Target, 6-carboxytetrahydropterin synthase from a Euryarchaeota archaeon: MLYRVAVRRDLIAQHFLEVPGPEGAVHSHSYVVELEFAGEELDDKGFLVDLDLMTEALVGTLERLRDNVLNELPAFRERLPSAENLARTIWEMIVPLLDTPAAMEATVTVWESGEARASYQREIGR

Starting minibinder: RIKELLDALDPEEREMALEIMEEIKDPNTPEAREIFERHKEKNRKNKGFAYVAFILKQIFGYR

Here is the predicted structure of the unmutated complex.
Amino acid sequence: MLYRVAVRRDLIAQHFLEVPGPEGAVHSHSYVVELEFAGEELDDKGFLVDLDLMTEALVGTLERLRDNVLNELPAFRERLPSAENLARTIWEMIVPLLDTPAAMEATVTVWESGEARASYQREIGR
Amino acid sequence: RIKELLDALDPEEREMALEIMEEIKDPNTPEAREIFERHKEKNRKNKGFAYVAFILKQIFGYR
Repeated sequence: MLYRVAVRRDLIAQHFLEVPGPEGAVHSHSYVVELEFAGEELDDKGFLVDLDLMTEALVGTLERLRDNVLNELPAFRERLPSAENLARTIWEMIVPLLDTPAAMEATVTVWESGEARASYQREIGR
Repeated sequence: RIKELLDALDPEEREMALEIMEEIKDPNTPEAREIFERHKEKNRKNKGFAYVAFILKQIFGYR
């Protein structure tokens, strides 16, 4: 049995993928990004992770990405900004930098539309 | 740890962070809050500032 806490924010950015057709040209996406932590125990205040901390981390991270052509950012130099890679990159920008002693795993989910999502999930290392 | 946090910033963002860190002598004072607010206004057009502020809060141990 795991506790879970999550925060979500919108992200508008542009990208292109190395594929034939419209996805191969620069185009704009409206994403919803969710950051979630899970764990078995809570801290002395009854929190798994402080939701305000999670919000600040997510907002700050997404502001770096917002309204850019993602392919042109250093974070995507060696990986194309698919929804999967966007989820991984956001995870890597946030999770290793937070002190989350009660959390066991973190997941970043990127909704590329109201119907399609990709997630990147890892256990939080020691 | 501080090095790892600063390494998460690009060069322009790192310069902003180091400037704030040098100005703030004691992060647990009202003066420190005023310094943060001044830099927030100074950098209001820089989309990286919110991430810098997040990083600095980790460095100072806020919350």

All structures and binding effects described here were predicted by a model, and experiments might show otherwise.

## Design 1: R1E

The starting minibinder served as the first template. R1E reversed the charge of its N-terminal residue, which only grazed target P96 and L97. The mutation was predicted to be tolerated, and the template was kept. E1 made no lasting contact with the target, suggesting that the arginine had contributed little in this design.

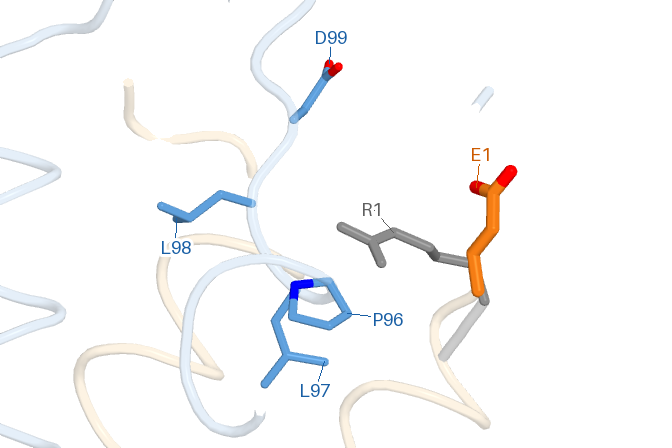
Close-up of R1E near target P96, L97, L98 and D99, with the old side chain in gray, the new one in orange and the target's residues in blue. Only one of the repeated predictions is pictured each time, with dashes for its possible hydrogen bonds; some don't hold up in repeat predictions, and the text doesn't count them.

## Design 2: G48A

G48A added a methyl group at the start of binder helix 4, where the glycine lay in marginal contact with target R64. Predicted binding was reduced, and the mutation was dropped. The model could not place this design reliably, so no new contacts could be assigned. There may have been little room for a side chain beside R64, or the backbone may have needed a conformation that glycine adopts more easily.

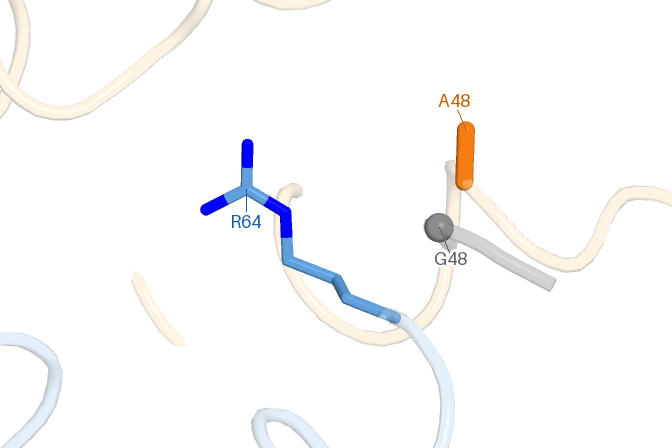
Close-up of G48A with target R64.

## Design 3: D10N

D10, in the loop between binder helices 1 and 2, touched target R64 only lightly. D10N removed its negative charge while preserving its size. Predicted binding was essentially unchanged, and the template stayed as it was. N10 brushed R64 much as the aspartate had, which implied that charge attraction between these two residues was not an important part of the interface.

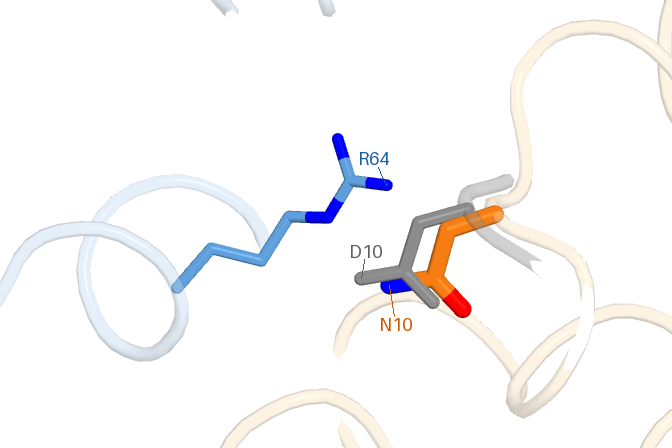
Close-up of D10N with target R64.

## Design 4: K47E

K47, in the loop leading into binder helix 4, formed a hydrogen bond to the backbone of target R66. K47E replaced it with a shorter, acidic residue. This design came out far behind in the prediction and was discarded. Its position on the target was uncertain. A lysine amine can donate a hydrogen bond to a backbone carbonyl, whereas a charged glutamate cannot, and the nearby target residues E63 and D67 may also have repelled the new negative charge.

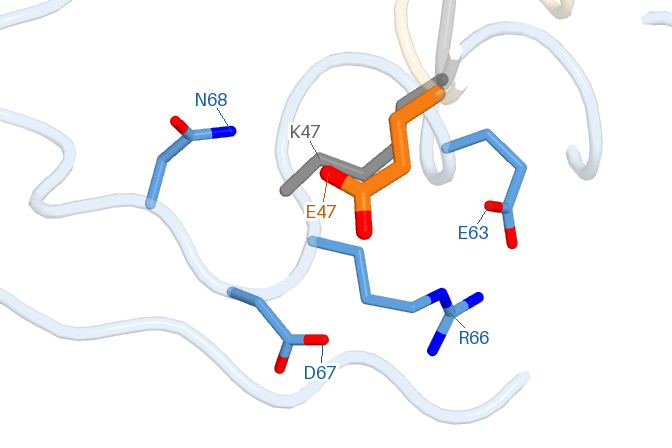
Close-up of K47E, laid onto the template's pose, with target E63, R66, D67 and N68.

## Design 5: Y51D

Y51D put a small, charged residue in place of an aromatic one on binder helix 4. The tyrosine packed against target G60, T61, R64 and M93 and formed a hydrogen bond to the M93 backbone. The mutation was predicted to be severely damaging and was not retained. No convincing binding arrangement emerged. Aspartate was probably too short to fill the space or reach M93, and burying its charge between the target helices would have been costly.

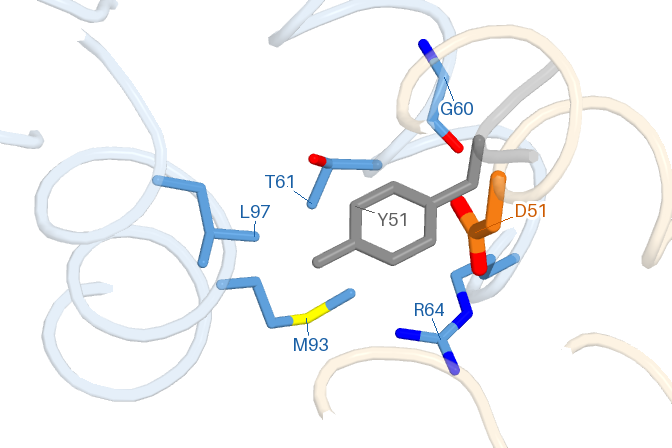
Close-up of Y51D, laid onto the template's pose, with target G60, T61, R64, M93 and L97.

## Design 6: E4R

E4R reversed a charge on binder helix 1, at a residue that had only a glancing contact with target P96. By the model, the design was about as likely to bind as the template, which was kept. R4 found no consistent partner on the target. The position probably faced mostly solvent, where either long, charged side chain could be accommodated.

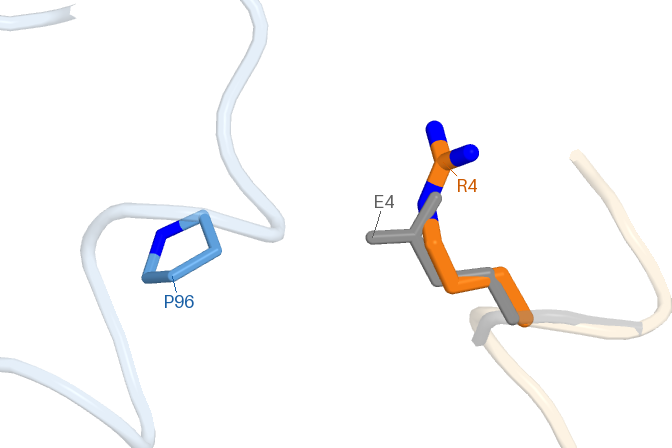
Close-up of E4R with target P96.

## Design 7: A50V

A50, on binder helix 4, rested against target E63, and A50V enlarged it by two methyl groups. The design came out behind in the prediction, so alanine was retained. The placement of the binder became unreliable. The branched valine may have been too bulky for the close approach of the two helices, and its lower helix propensity could have added to the cost.

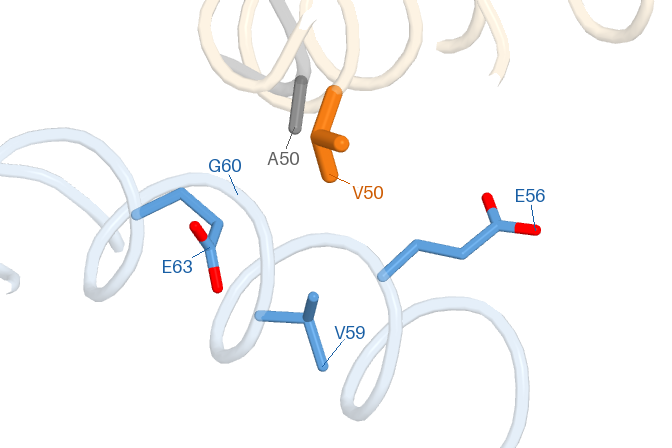
Close-up of A50V with target E56, V59, G60 and E63.

## Design 8: K47Y

K47Y introduced an uncharged aromatic residue in place of the binder lysine that bonded to the backbone of target R66. By the model, this design was less likely to bind, and it was set aside. It too lacked a well-defined position on the target, although the predicted penalty was smaller than for K47E. Together, the two designs suggested that this site preferred a flexible, positively charged hydrogen-bond donor, and that losing it cost less than replacing it with an acid.

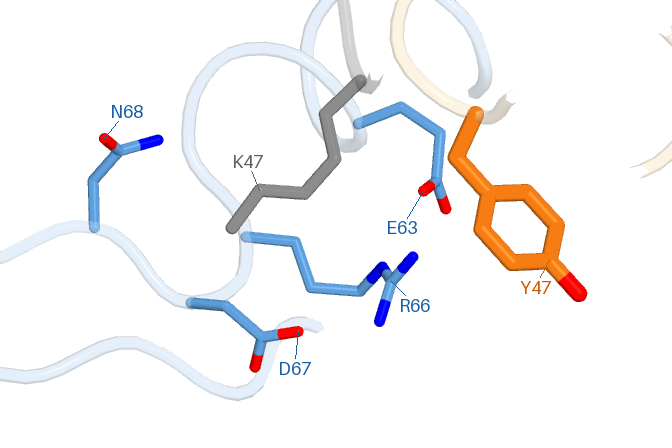
Close-up of K47Y with target E63, R66, D67 and N68.

## Design 9: Q58E

Q58, toward the end of binder helix 4, made slight contact with target L53, L97 and L98. Q58E gave it a negative charge with almost no change in shape. The mutation was predicted to be damaging, and the template was left in place. The model did not settle on a dependable complex. A carboxylate is harder to strip of water than an amide, so it was probably a poorer neighbor for these leucines.

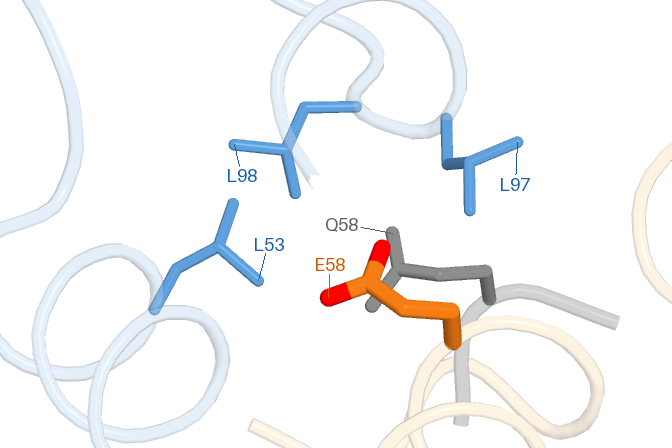
Close-up of Q58E, laid onto the template's pose, with target L53, L97 and L98.

## Design 10: D10W

D10W placed a large aromatic side chain at the binder loop position where aspartate just reached target R64. Predicted binding was greatly improved, and this design became the template. W10 packed against R64 and extended to L73 and P74 in a target loop, while binder F54 lost its packing on target L97. Because D10N had made no appreciable difference, removal of the charge was unlikely to explain the gain. More probably, the indole ring covered nonpolar surface that the smaller residues could not reach.

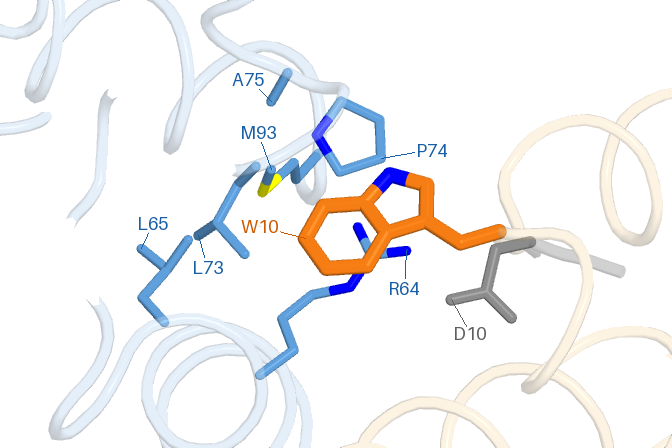
Close-up of D10W with target R64, L65, L73, P74, A75 and M93.

## Design 11: N28K

N28K added a positive charge in a binder loop that had no regular contact with the target. The prediction put the design level with the template, and the mutation was not carried forward. K28 also stayed clear of the target, consistent with a position that had little influence on the interface. Packing between binder F54 and target L97 reappeared, without a noticeable predicted benefit.

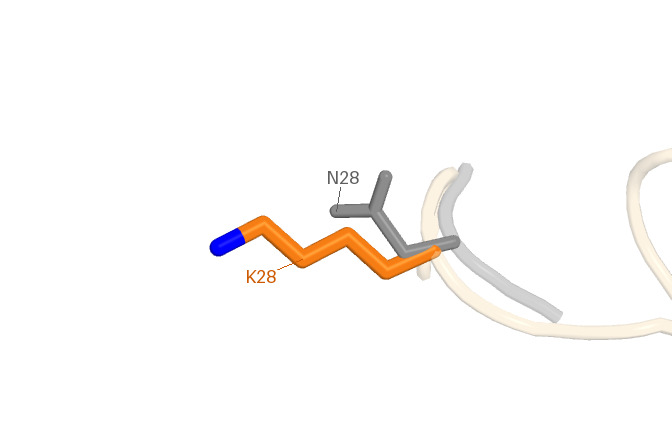
Close-up of N28K, with no target residue near enough to be drawn.

## Design 12: F49M

F49M exchanged a rigid aromatic side chain on binder helix 4 for a flexible nonpolar one. The phenylalanine had no persistent contact with the target. The mutation was predicted to be advantageous and joined D10W in the template. M49 did not engage the target either, so the contacts did not explain the gain. One possibility was that methionine fitted better within the binder and steadied the helix carrying A50 and Y51.

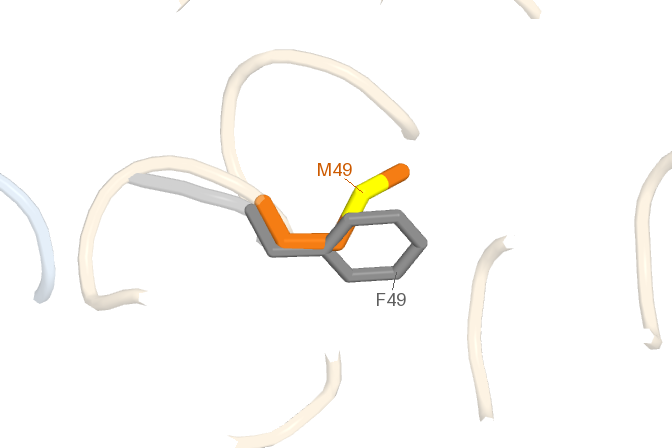
Close-up of F49M, with no target residue near enough to be drawn.

## Design 13: A8E

A8, on binder helix 1, packed on target L97 and used its backbone to form a hydrogen bond with target R64. A8E gave it a longer, acidic side chain. Predicted binding was reduced, and the mutation was rejected. E8 kept both interactions, binder I55 gained packing on L97, and a close approach of like charges between binder R63 and target K45 disappeared. These changes did not account for the decline, though placing a carboxylate beside the nonpolar L97 may have carried a cost.

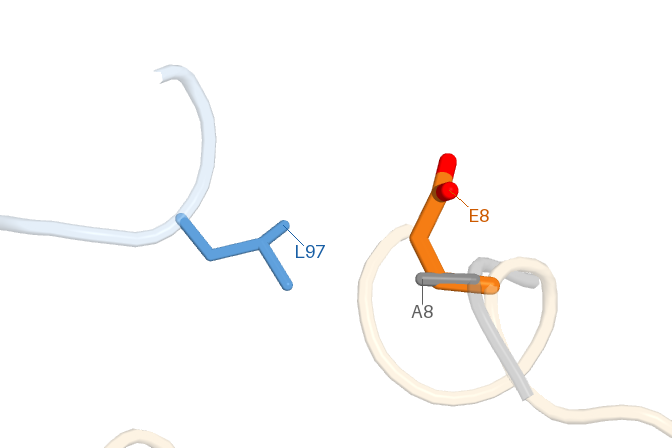
Close-up of A8E with target L97.

## Design 14: R1P and F54W

This design combined R1P at the binder's N-terminus with F54W on helix 4. In the current template, R1 packed on target L97 and formed a hydrogen bond to its backbone, while F54 lay against target A57, L97 and L98. The design came out ahead in the prediction, and both mutations entered the template.

P1 had no stable target contact, whereas W54 kept the partners of the phenylalanine and added target E56 and I94. Elsewhere, binder K47 gained a hydrogen bond to the backbone of target D67, binder A8 no longer packed on L97, and binder R63 was no longer close to target K45. Fuller coverage of the nonpolar surface by tryptophan was a plausible reason for the gain, but neither mutation was tested alone, so their contributions could not be separated.

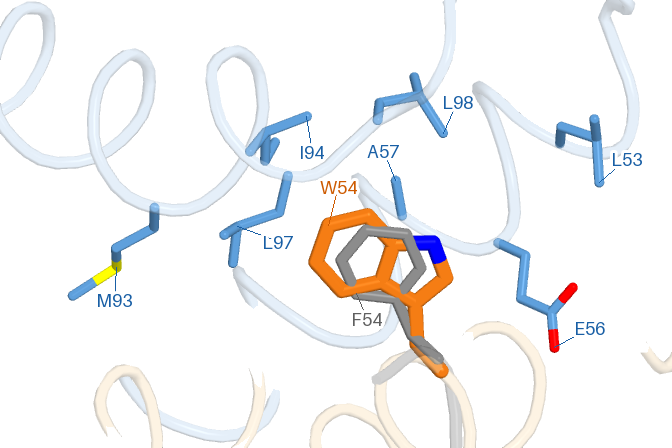
Close-up of F54W with target L53, E56, A57, M93, I94, L97 and L98.

## Design 15: W10D and M49F

W10D and M49F returned two binder positions to their starting residues. W10 had packed on target R64, L73 and P74, while M49 had no sustained target contact. By the model, the design was much less likely to bind, and the template kept W10 and M49.

D10 only skimmed R64, and F49 remained out of contact. Binder K47 lost its bond to the target D67 backbone, while binder A8 regained packing on target L97. The loss of the tryptophan's contacts probably mattered most, given the larger predicted effect of D10W than of F49M, but this paired design did not isolate either reversal.

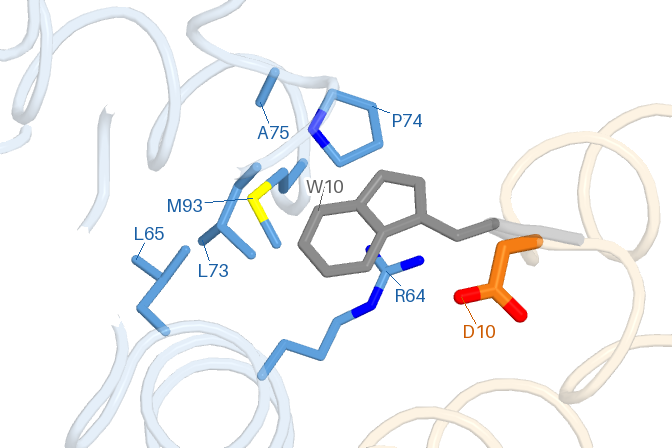
Close-up of W10D with target R64, L65, L73, P74, A75 and M93.

## Design 16: I55K

I55K introduced a positive charge on binder helix 4, where the isoleucine made only faint contact with target L97. The mutation was predicted to be strongly damaging and was discarded. K55 itself packed on L97, but binder L5 ceased to do so. The lysine may have displaced L5 and brought a charge into a nonpolar region, or disturbed packing between the binder's own helices. Closer contact at the mutated position was therefore no guarantee of better predicted binding.

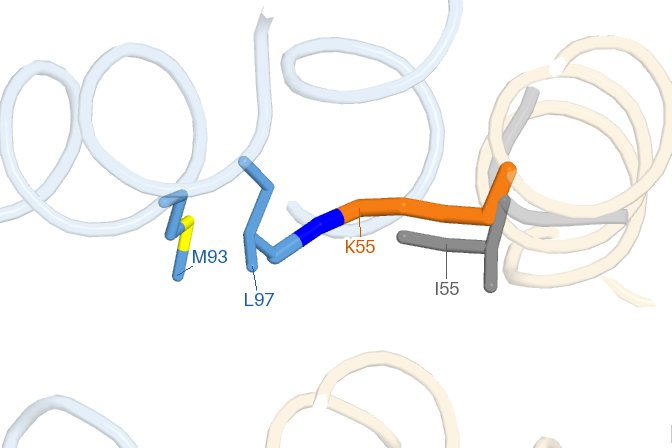
Close-up of I55K with target M93 and L97.

## Design 17: E13R

E13, on binder helix 2, formed a salt bridge with target R64, and E13R reversed its charge. Predicted binding was sharply reduced, and the glutamate was kept. The model gave no trustworthy placement for this design. The mutation probably replaced an attraction with repulsion between two arginines, at a target residue that binder A8, W10 and Y51 also contacted.

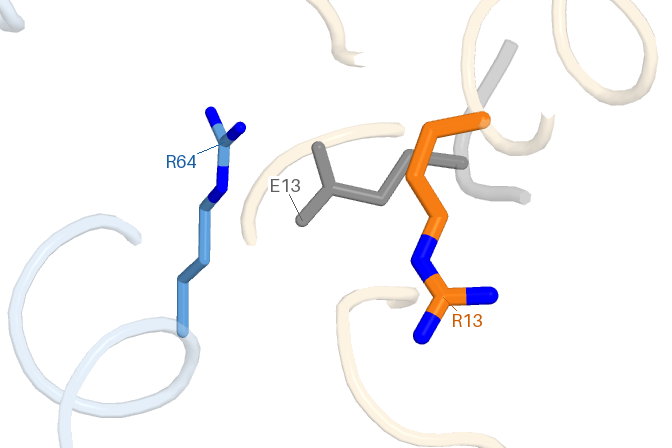
Close-up of E13R with target R64.

## Final design and requirements of the target

The best design overall was design 14, which carried R1P, D10W, F49M and F54W. It came out far ahead of the starting minibinder in the prediction, and its interface was modelled with confidence.

Final sequence: PIKELLDALWPEEREMALEIMEEIKDPNTPEAREIFERHKEKNRKNKGMAYVAWILKQIFGYR

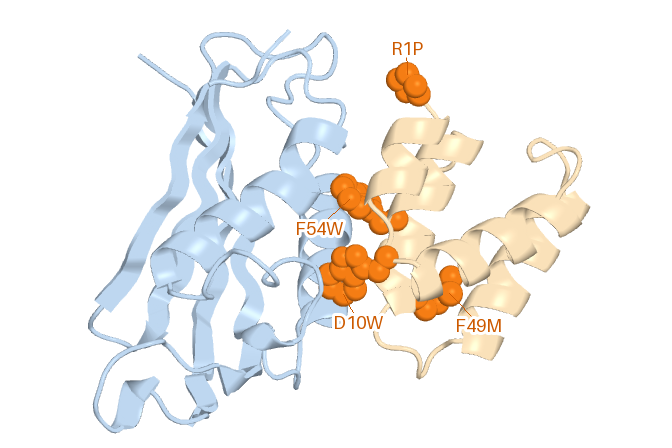
The final complex, with the target in pale blue, the binder in pale orange and the side chains that differ from the start as orange spheres.

The predictions favored a binder that surrounded target R64 and covered the nonpolar surfaces on either side of it. R64 formed a salt bridge with binder E13, made hydrogen bonds with the backbones of binder A8 and K47, and packed against binder W10 and Y51. An acidic residue was preferred at binder position 13, and a large aromatic one at position 10 to reach target L73 and P74. Lysine suited position 47, where it bonded to the backbone of target R66 and D67.

Along the target helices, the predictions favored tyrosine at binder position 51, lying against G60, T61 and M93. Binder W54 covered target A57, I94, L97 and L98, although its advantage was seen only together with R1P. Binder L5 added packing on target L97 and binder K57 a salt bridge with target E56, but neither was mutated. Small residues were preferred at binder positions 48 and 50, and methionine was preferred over phenylalanine at position 49 despite making no direct contact.

The changes to avoid, by the model, were added bulk at binder positions 48 and 50, loss of the lysine at 47, a positive charge at 13, and new charges near the target's nonpolar surface, as in A8E, Y51D, I55K and Q58E. Charge changes at the peripheral binder positions 1, 4 and 28 were predicted to be tolerated but offered no advantage.